# Shaping a minibinder against a UspA domain

The target is a UspA domain-containing protein from Acidobacteriota: MISRVIVGVDFSDASRAALSRASAWAHRLGVPLVVVHVLQPPAPMLPEAQIALPDPAWLQSMEAHAREHLLQWLEPFGEAAVEVKWGSPAEELVGMADKDALLVVAQVGHSRIERLLFGSTAARVVKHAPCDVLVVREGAAS

The starting design is a 74-residue minibinder: MSEKEKARELLKKRIKKIKNSKLRYGLKFVVKIDFKSADDYLSLLKIVEEADEDDPDAVLEKARKKVKEILAAA

Folding the sequences together gives this model.
């Protein structure tokens, strides 16, 4: 039995379609919607003798900005929980789910020149998720 | 495997167990630093083991200070 819907968002048109679909399913099922963005900025690198750990203030700033952006994005869809995670999108989404979740991810186009926003992310979520996965195709919003 | 390498792997495994993703992300780079001794990695392991994951920024600052101390002493 599905007890919540979890959707991954990267602020693309494809992920907005995924969000719209996830919101509709959460309402239909009468369960909470959790909207997740996973921050994956490039690792800071210094000369070979030294690697800097990320500044906590910088991490806080990026997290706060992403959370604000998510809340603005969610405004037309009503109530949802908002989560900002750090790391690999696939690993973080899979790690949030249990057997009673529905994971929703976008898949951008099938053309050989089109890049999937969750390219290997969608594939890895499908392969490793402990639950059912809904992959929302570009242009399938209706 | 050397004592340094064993300590490095222990730290790496413990960081992977962190549930708070911000803290896990912020600390994952520490295992890429080639410190001089096993004790360097073990001192960071202690910080991670004692971490309050509800205050990830404080833990990250503590780890950054320790790394700075270790590298300055080298």
């Amino acid at each position: 039995m599905i007890s919540r819907v979890i959707v991954g968002v990267d602020f693309s048109d494809a992920s907005r379609a995924a969000l719209s679909r996830a919101s509709a399913w959460a309402h239909r099922l009468g369960v909470p919607l959790v909207v997740v963005h996973v921050l994956q900025p490039p690792a800071p690198m210094l000369p070979e003798a030294q690697i800097a750990l990320p500044d906590p203030a910088w991490l806080q700033s990026m997290e706060a900005h992403a959370r604000e952006h998510l809340l603005q994005w969610l405004e037309p869809f009503g109530e949802a929980a908002v989560e900002v995670k750090w790391g690999s999108p696939a690993e973080e989404l899979v790690g949030m789910a249990d057997k009673d979740a529905l994971l929703v991810v976008a898949q951008v186009g099938h053309s050989r020149i089109e890049r999937l926003l969750f390219g290997s992310t969608a594939a890895r979520v499908v392969k490793h998720a402990p639950c059912d996965v809904l992959v929302v195709r570009e242009g399938a919003a209706s | 495997m050397s004592e340094k390498e064993k300590a490095r792997e222990l730290l790496k495994k413990r960081i992977k167990k962190i549930k708070n993703s911000k803290l896990r992300y912020g600390l994952k780079f520490v295992v890429k630093i080639d410190f001089k001794s096993a004790d360097d990695y073990l001192s960071l392991l202690k910080i991670v083991e004692e971490a309050d994951e509800d205050d990830p920024d404080a833990v990250l600052e503590k780890a950054r200070k320790k790394v700075k101390e270790i590298l300055a002493a080298a």

The site takes in the target's strand residues Lys85 and Trp86, helical residues such as Leu59, Glu63 and Glu92, and a proline-rich stretch from Pro41 to Pro56. The binder meets it with helices 2 and 4. Every structure and binding effect here is computed, not measured. Each round tests mutations on the incumbent, the best design up to that point.

## Helices 2 and 4 against the target

In a word or two, what does Tyr25→Arg do to predicted binding? Steep decline. On binder helix 2, Tyr25 rests against the target's Pro41, Leu59 and Trp86 and hydrogen-bonds to the Pro41 backbone. The arginine variant cannot be placed reliably, perhaps because a flexible, charged chain suits these nonpolar neighbors poorly.

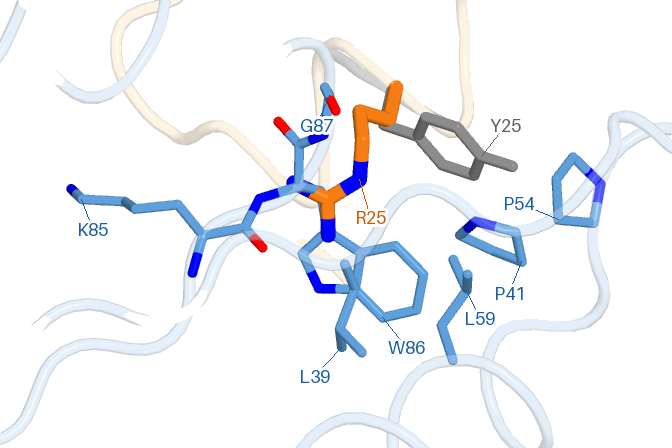
Tyr25→Arg laid onto the earlier pose, with the old side chain gray, the new one orange and target residues, including Pro41, Leu59 and Trp86, blue. In every panel, a dashed line is a polar contact in that particular model; the text counts only contacts that most of the models share.

What happens to affinity when Leu60→Phe enters helix 4? Predicted affinity holds steady. Leucine only grazes the target's Pro56 and Leu59, while the larger ring lies against both and reaches Leu53 and Pro54. However, binder Asp57 loses touch with Pro56 and binder Arg64 with Asp55, which may cancel the gain. Leucine stays.

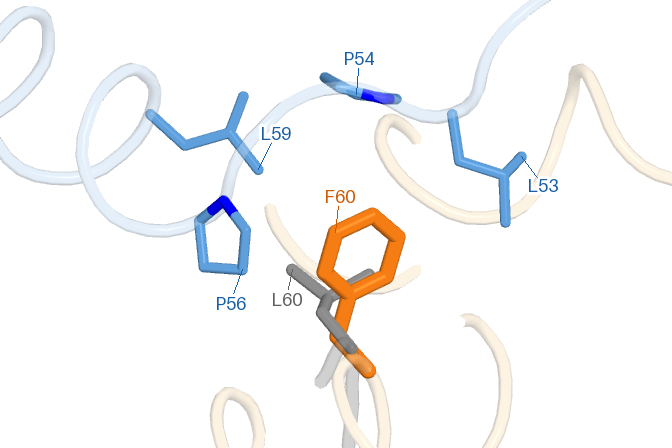
Leu60→Phe beside target Leu53, Pro54, Pro56 and Leu59.

What should we expect Lys22→His to do to binding strength? Probably weaken it greatly. Lys22, on helix 2, lays its hydrocarbon stem along the target's Leu59 and Trp86 and forms a salt bridge with Glu63. Histidine is shorter and mostly neutral, so it likely cannot do both jobs, and no trustworthy pose emerges.

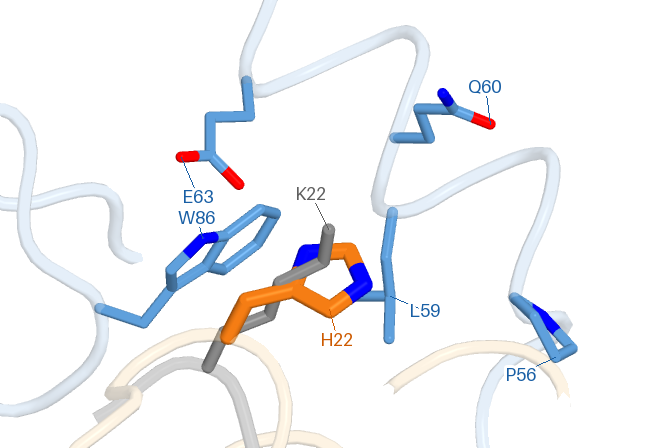
Lys22→His near target Leu59, Glu63 and Trp86.

Is Ser21→Ala together with Tyr25→Ile harmful or helpful? Very harmful, the prediction says. Binder Ser21 sits against the target's Lys85 and Trp86, hydrogen-bonding to the Trp86 backbone. The pair removes both its hydroxyl and the ring at 25, and the binding mode becomes uncertain. Either loss could be responsible.

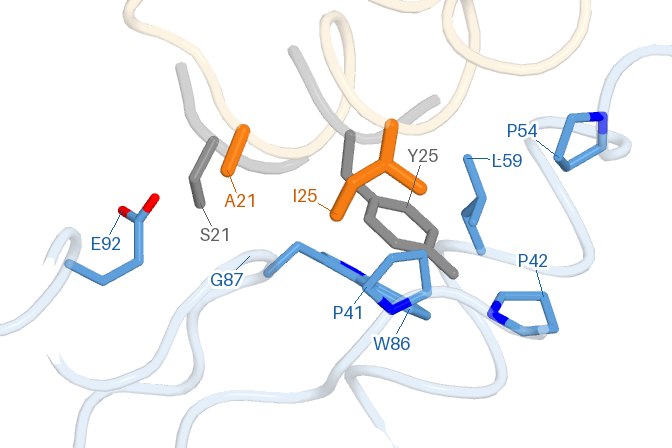
Ser21→Ala and Tyr25→Ile near target Pro41, Leu59 and Trp86.

How would you sum up the predicted effect of Lys22→Asn with Asp57→Ile? Sharp decline. Asparagine cannot replace the binder's salt bridge to target Glu63, and isoleucine alters a helix 4 contact with target Pro56. No convincing complex forms. The histidine result makes position 22 the likelier culprit, though this round cannot separate the two.

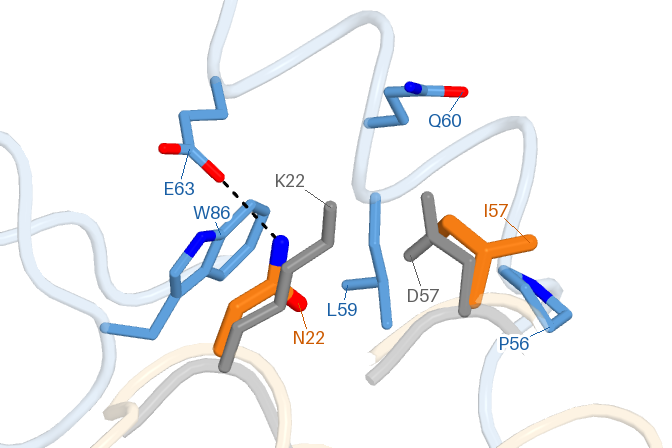
Lys22→Asn and Asp57→Ile near target Pro56, Leu59, Glu63 and Trp86.

Where does affinity go with Lys22→Arg? Predicted affinity rises, and this variant becomes the incumbent. Arginine keeps the contacts with target Leu59 and Trp86 and the salt bridge to Glu63, and in this model it also lies against Glu63. Its long stem and broad, charged tip plausibly span the nonpolar patch and the acid more comfortably.

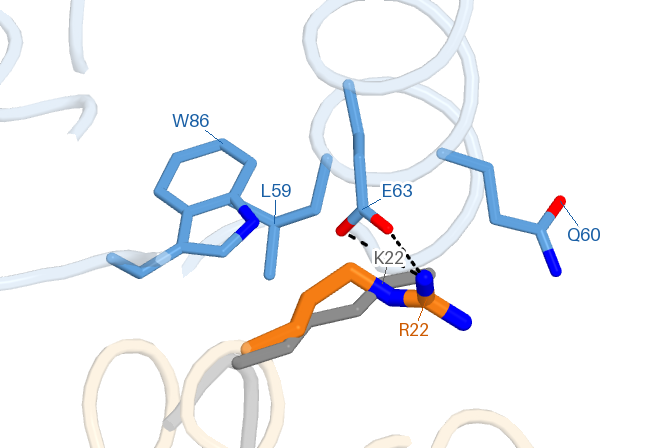
Lys22→Arg beside target Leu59, Glu63 and Trp86.

What would Arg24→Lys plus Phe29→Val, both on helix 2, do to binding? Probably weaken it a great deal. Lysine preserves the salt bridge to target Glu92. Phe29 lies against target Leu46 and Pro54 in the incumbent, whereas valine touches Leu53, and binder Val30 and Ile33 pick up Leu53 and Ile51 respectively. Losing the large side chain may be the cost, but neither mutation is tested alone.

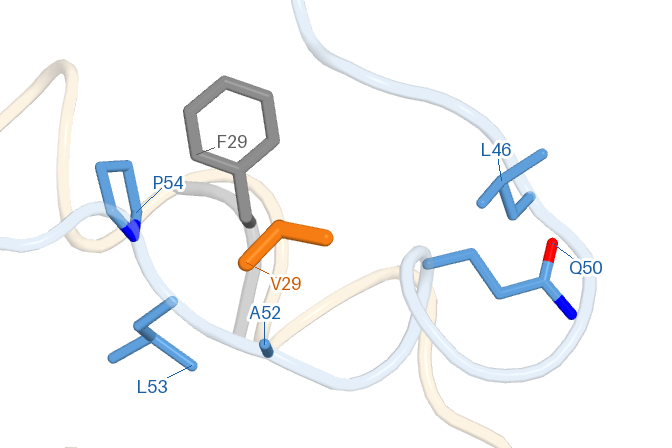
Phe29→Val near target Leu46, Leu53 and Pro54.

Does Tyr25→Leu hurt or help? It is predicted to hurt badly, and the incumbent stands. Leucine is hydrophobic, yet the binder loses its well-defined position once the ring leaves the target's Pro41, Leu59 and Trp86. Greasiness alone seems insufficient, and a flat aromatic face may be what fits between proline and tryptophan.

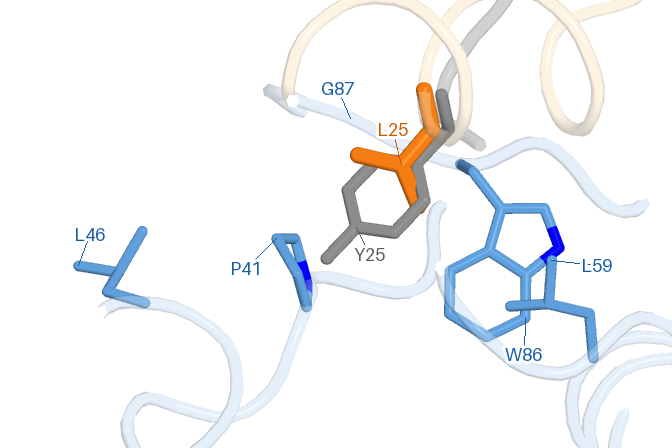
Tyr25→Leu among target Pro41, Leu59 and Trp86.

## Around Pro56 and Trp86

In brief, what is the predicted consequence of Asp57→Leu with Arg64→Gln? Next to none, so neither is kept. Leucine touches target Pro56, as aspartate does. Glutamine gives up binder Arg64's salt bridge to Asp55 and shifts its backbone hydrogen bond from Leu53 to Pro54. Binder Arg22 gains a hydrogen bond to Gln60 and binder Glu61 meets Pro56, possibly compensating.

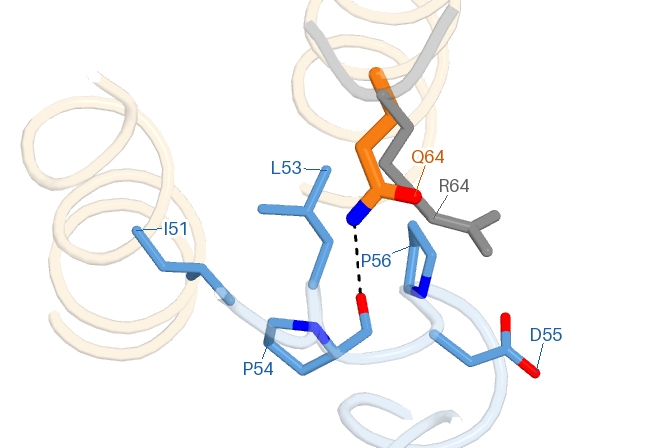
Arg64→Gln beside target Leu53, Pro54, Asp55 and Pro56.

How does affinity respond to Arg22→Asp and Arg64→Ala? Predicted affinity plunges, and the pose is unresolved. Aspartate would put a negative charge near the target's acidic Glu63, while alanine removes the long side chain covering target Leu53 through Pro56. Both helices lose an interaction, so the blame cannot be divided.

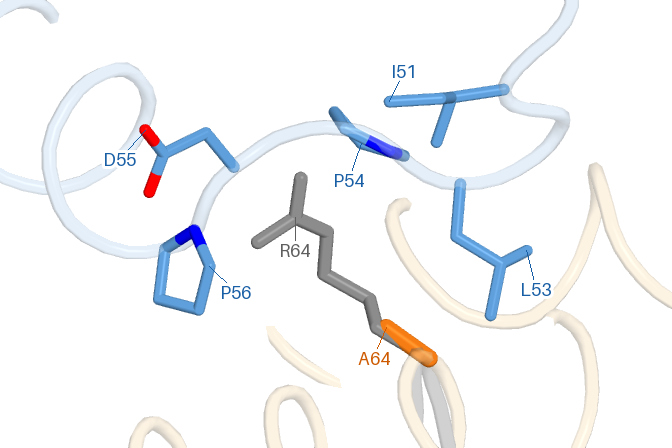
Arg64→Ala laid onto the earlier pose, near target Leu53, Pro54, Asp55 and Pro56.

What might Ser21→Tyr do to the strength of binding? Probably weaken it severely. The binder's small serine tucks against target Lys85 and Trp86, close enough to hydrogen-bond to the backbone. Tyrosine also has a hydroxyl, but holds it at the far end of a bulky ring. Crowding is a reasonable guess, although the model is too uncertain to show it.

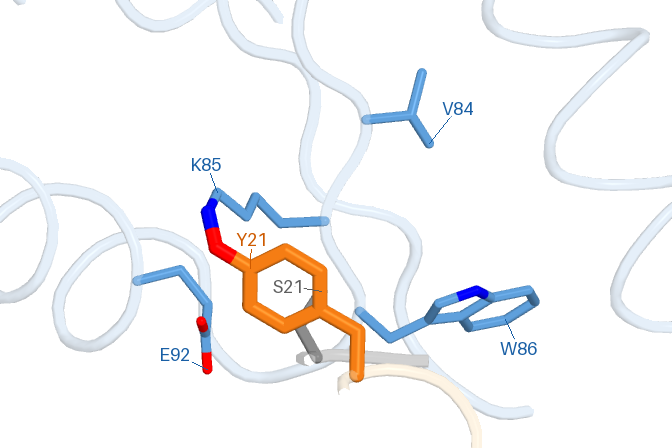
Ser21→Tyr beside target Lys85 and Trp86.

Is Glu61→Met a help or a hindrance? Neither, going by the prediction. Glu61, on helix 4, sits near the like-charged target Asp55. Methionine removes that pairing and leans on Pro56, but binder Arg64 loses its own Pro56 contact. The exchange may simply be even, and it is not adopted.

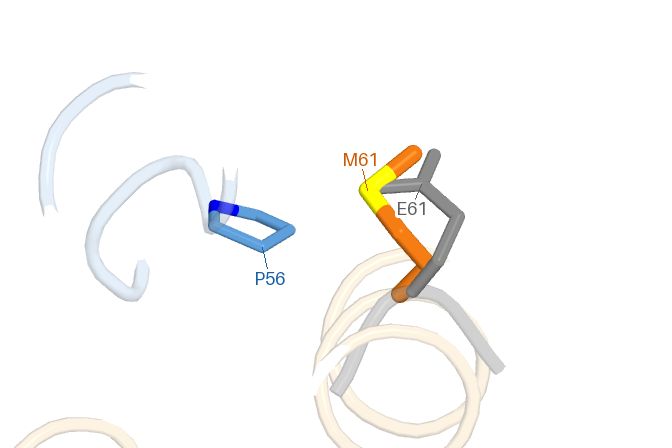
Glu61→Met next to target Pro56.

What is the short verdict on Tyr25→Phe? No real predicted change. Phenylalanine keeps the contacts with target Pro41, Leu59 and Trp86, and the incumbent's tyrosine already lacks the hydrogen bond seen in the starting design. Set beside leucine, this suggests that the ring matters and the hydroxyl is dispensable. Tyrosine remains.

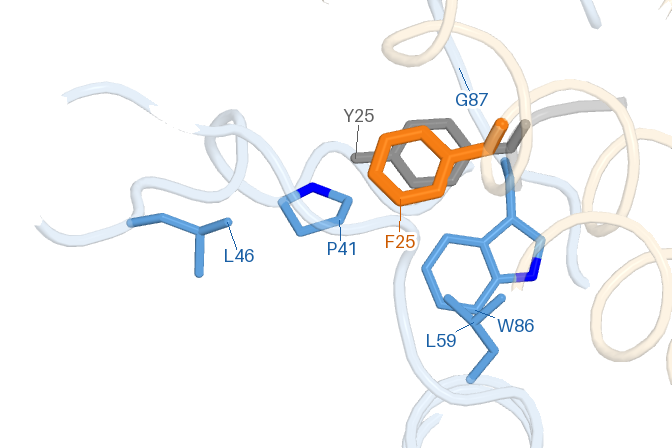
Tyr25→Phe among target Pro41, Leu59 and Trp86.

What happens to affinity when Arg24→Asn and Tyr25→Met arrive together? Predicted affinity falls far, with no dependable placement of the binder. Asparagine has no charge to pair with target Glu92, and methionine offers Trp86 a flexible chain in place of a ring. This fits the aromatic preference at 25, but the lost salt bridge may also contribute.

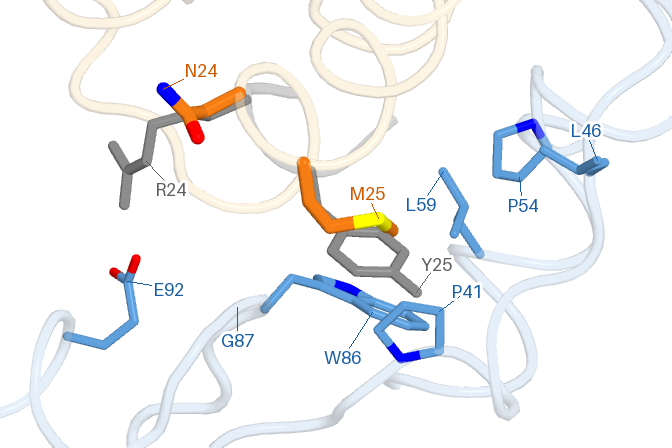
Arg24→Asn and Tyr25→Met near target Pro41, Trp86 and Glu92.

## From Pro44 to Gln60

What do you expect from Phe29→Arg with Glu61→Gln? They probably strengthen binding, and both join the incumbent. Binder position 29 trades target Leu46 and Pro54 for Pro44 and a hydrogen bond to the Ala49 backbone. Gln61 sheds the negative charge near target Asp55 and touches Pro56, while binder Ile33 gains Ile51. Arginine may be anchoring this stretch and glutamine easing repulsion, but the credit belongs to the pair.

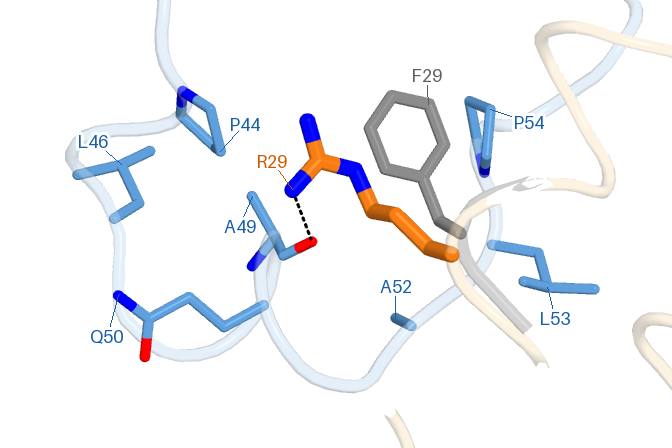
Phe29→Arg near target Pro44, Leu46, Ala49 and Pro54.

Is Val30→Ala with Val31→Thr harmful or helpful? Helpful, the prediction indicates, and both helix 2 mutations are carried forward. Val30 only brushes the target's Leu53, whereas alanine settles against it, perhaps because a smaller side chain allows a closer approach. Position 31 has no lasting target contact either way, and binder Arg64 loses Pro56. The contacts explain the gain only partly.

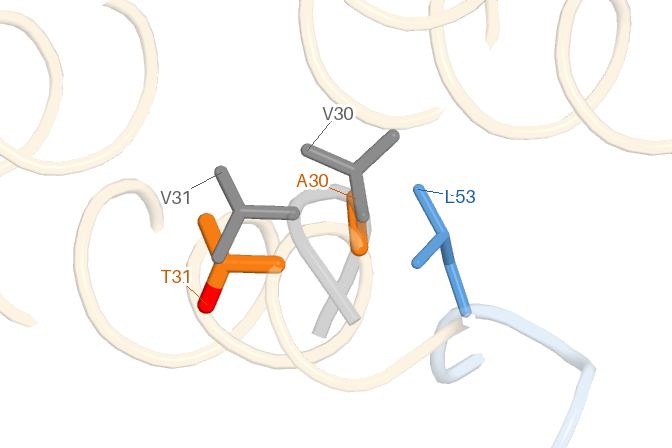
Val30→Ala and Val31→Thr with target Leu53.

Put briefly, what do Asp54→Asn and Asp57→Ser do to predicted binding? Very little, and the incumbent is unchanged. Binder position 54 lies in a loop and makes no steady contact with the target in either form. Ser57 keeps aspartate's contact with target Pro56 and its hydrogen bond to Gln60, though it no longer otherwise rests against Gln60.

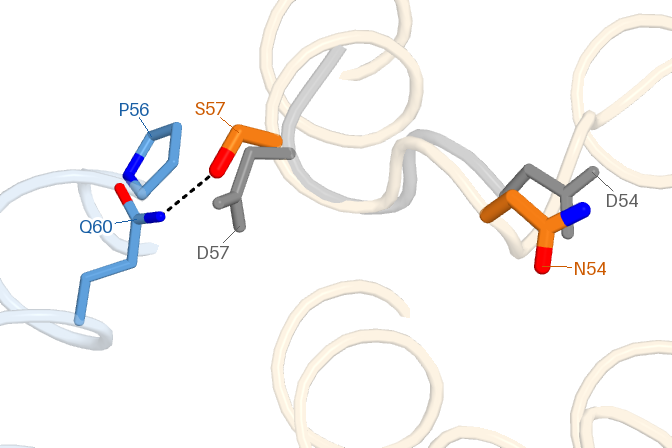
Asp54→Asn and Asp57→Ser with target Pro56 and Gln60.

Which way does affinity move with Arg22→Lys and Tyr25→Asn? Predicted affinity drops steeply. Lysine still reaches target Leu59, Trp86 and Glu63. Asn25 touches Trp86 and hydrogen-bonds to its backbone but abandons Pro41 and Leu59, and binder Ala30 loses Leu53. The missing ring is probably the larger cost, although the pair also undoes the earlier gain at 22.

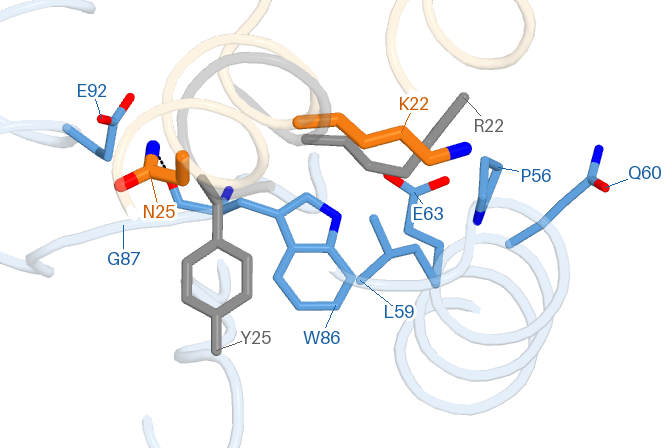
Arg22→Lys and Tyr25→Asn near target Leu59, Glu63 and Trp86.

What should Asp57→Ser do to binding on its own? Probably nothing, so aspartate stays. Serine again touches target Pro56 and hydrogen-bonds to Gln60, giving up the closer fit against Gln60. A negative charge appears unnecessary at this binder position.

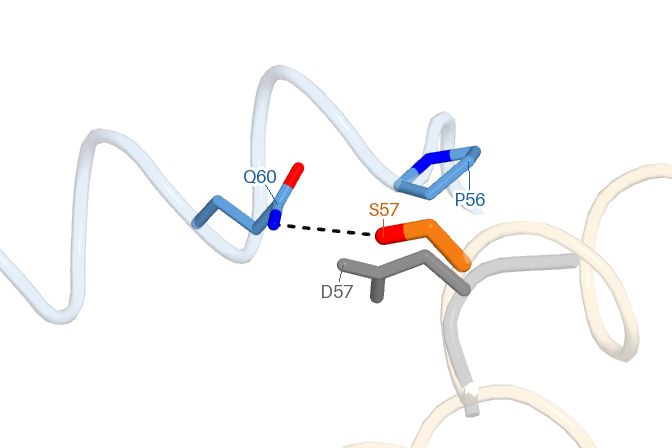
Asp57→Ser beside target Pro56 and Gln60.

## The interface as a whole

The best design carries Lys22→Arg, Phe29→Arg, Val30→Ala, Val31→Thr and Glu61→Gln. It is predicted to bind far better than the start, with a confidently modelled interface.

Its sequence is: MSEKEKARELLKKRIKKIKNSRLRYGLKRATKIDFKSADDYLSLLKIVEEADEDDPDAVLQKARKKVKEILAAA

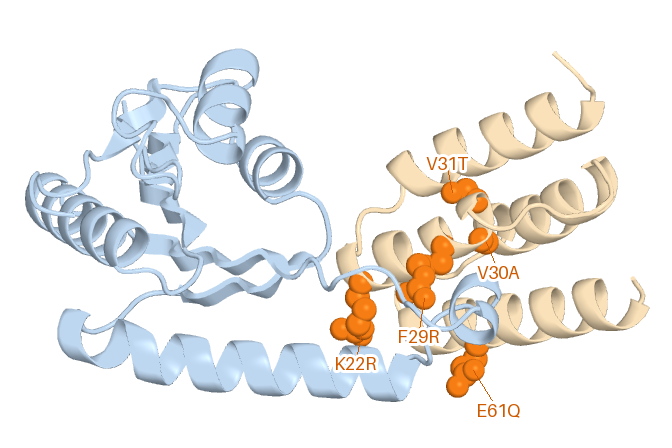
The final complex, with the target pale blue, the binder pale orange and the side chains that differ from the start as orange spheres.

The predictions favor a binder whose helix 2 fits closely around the target's Trp86. That means a small serine at 21 to meet the backbone, an aromatic ring at 25 against Pro41, Leu59 and Trp86, and a long, positive side chain at 22, preferably arginine, reaching Glu63. Binder Arg24 pairs with target Glu92, though its worth is never isolated.

Along the target's Pro44 to Pro56 stretch, they favor binder Arg29 with Gln61 and Ala30 with Thr31, each supported as a pair. The binder's Ile33, Leu60, Val67 and Leu71 supply nonpolar cover for target Ile51 and Leu53, while its Arg64 hydrogen-bonds to the Leu53 backbone. Helix 4 appears more forgiving, accepting Ser57, Phe60, Met61, or Leu57 with Gln64, without predicted gain.

What the predictions advise against is a bulky ring at 21, a short or acidic residue at 22, and any of the non-aromatic replacements tried at 25.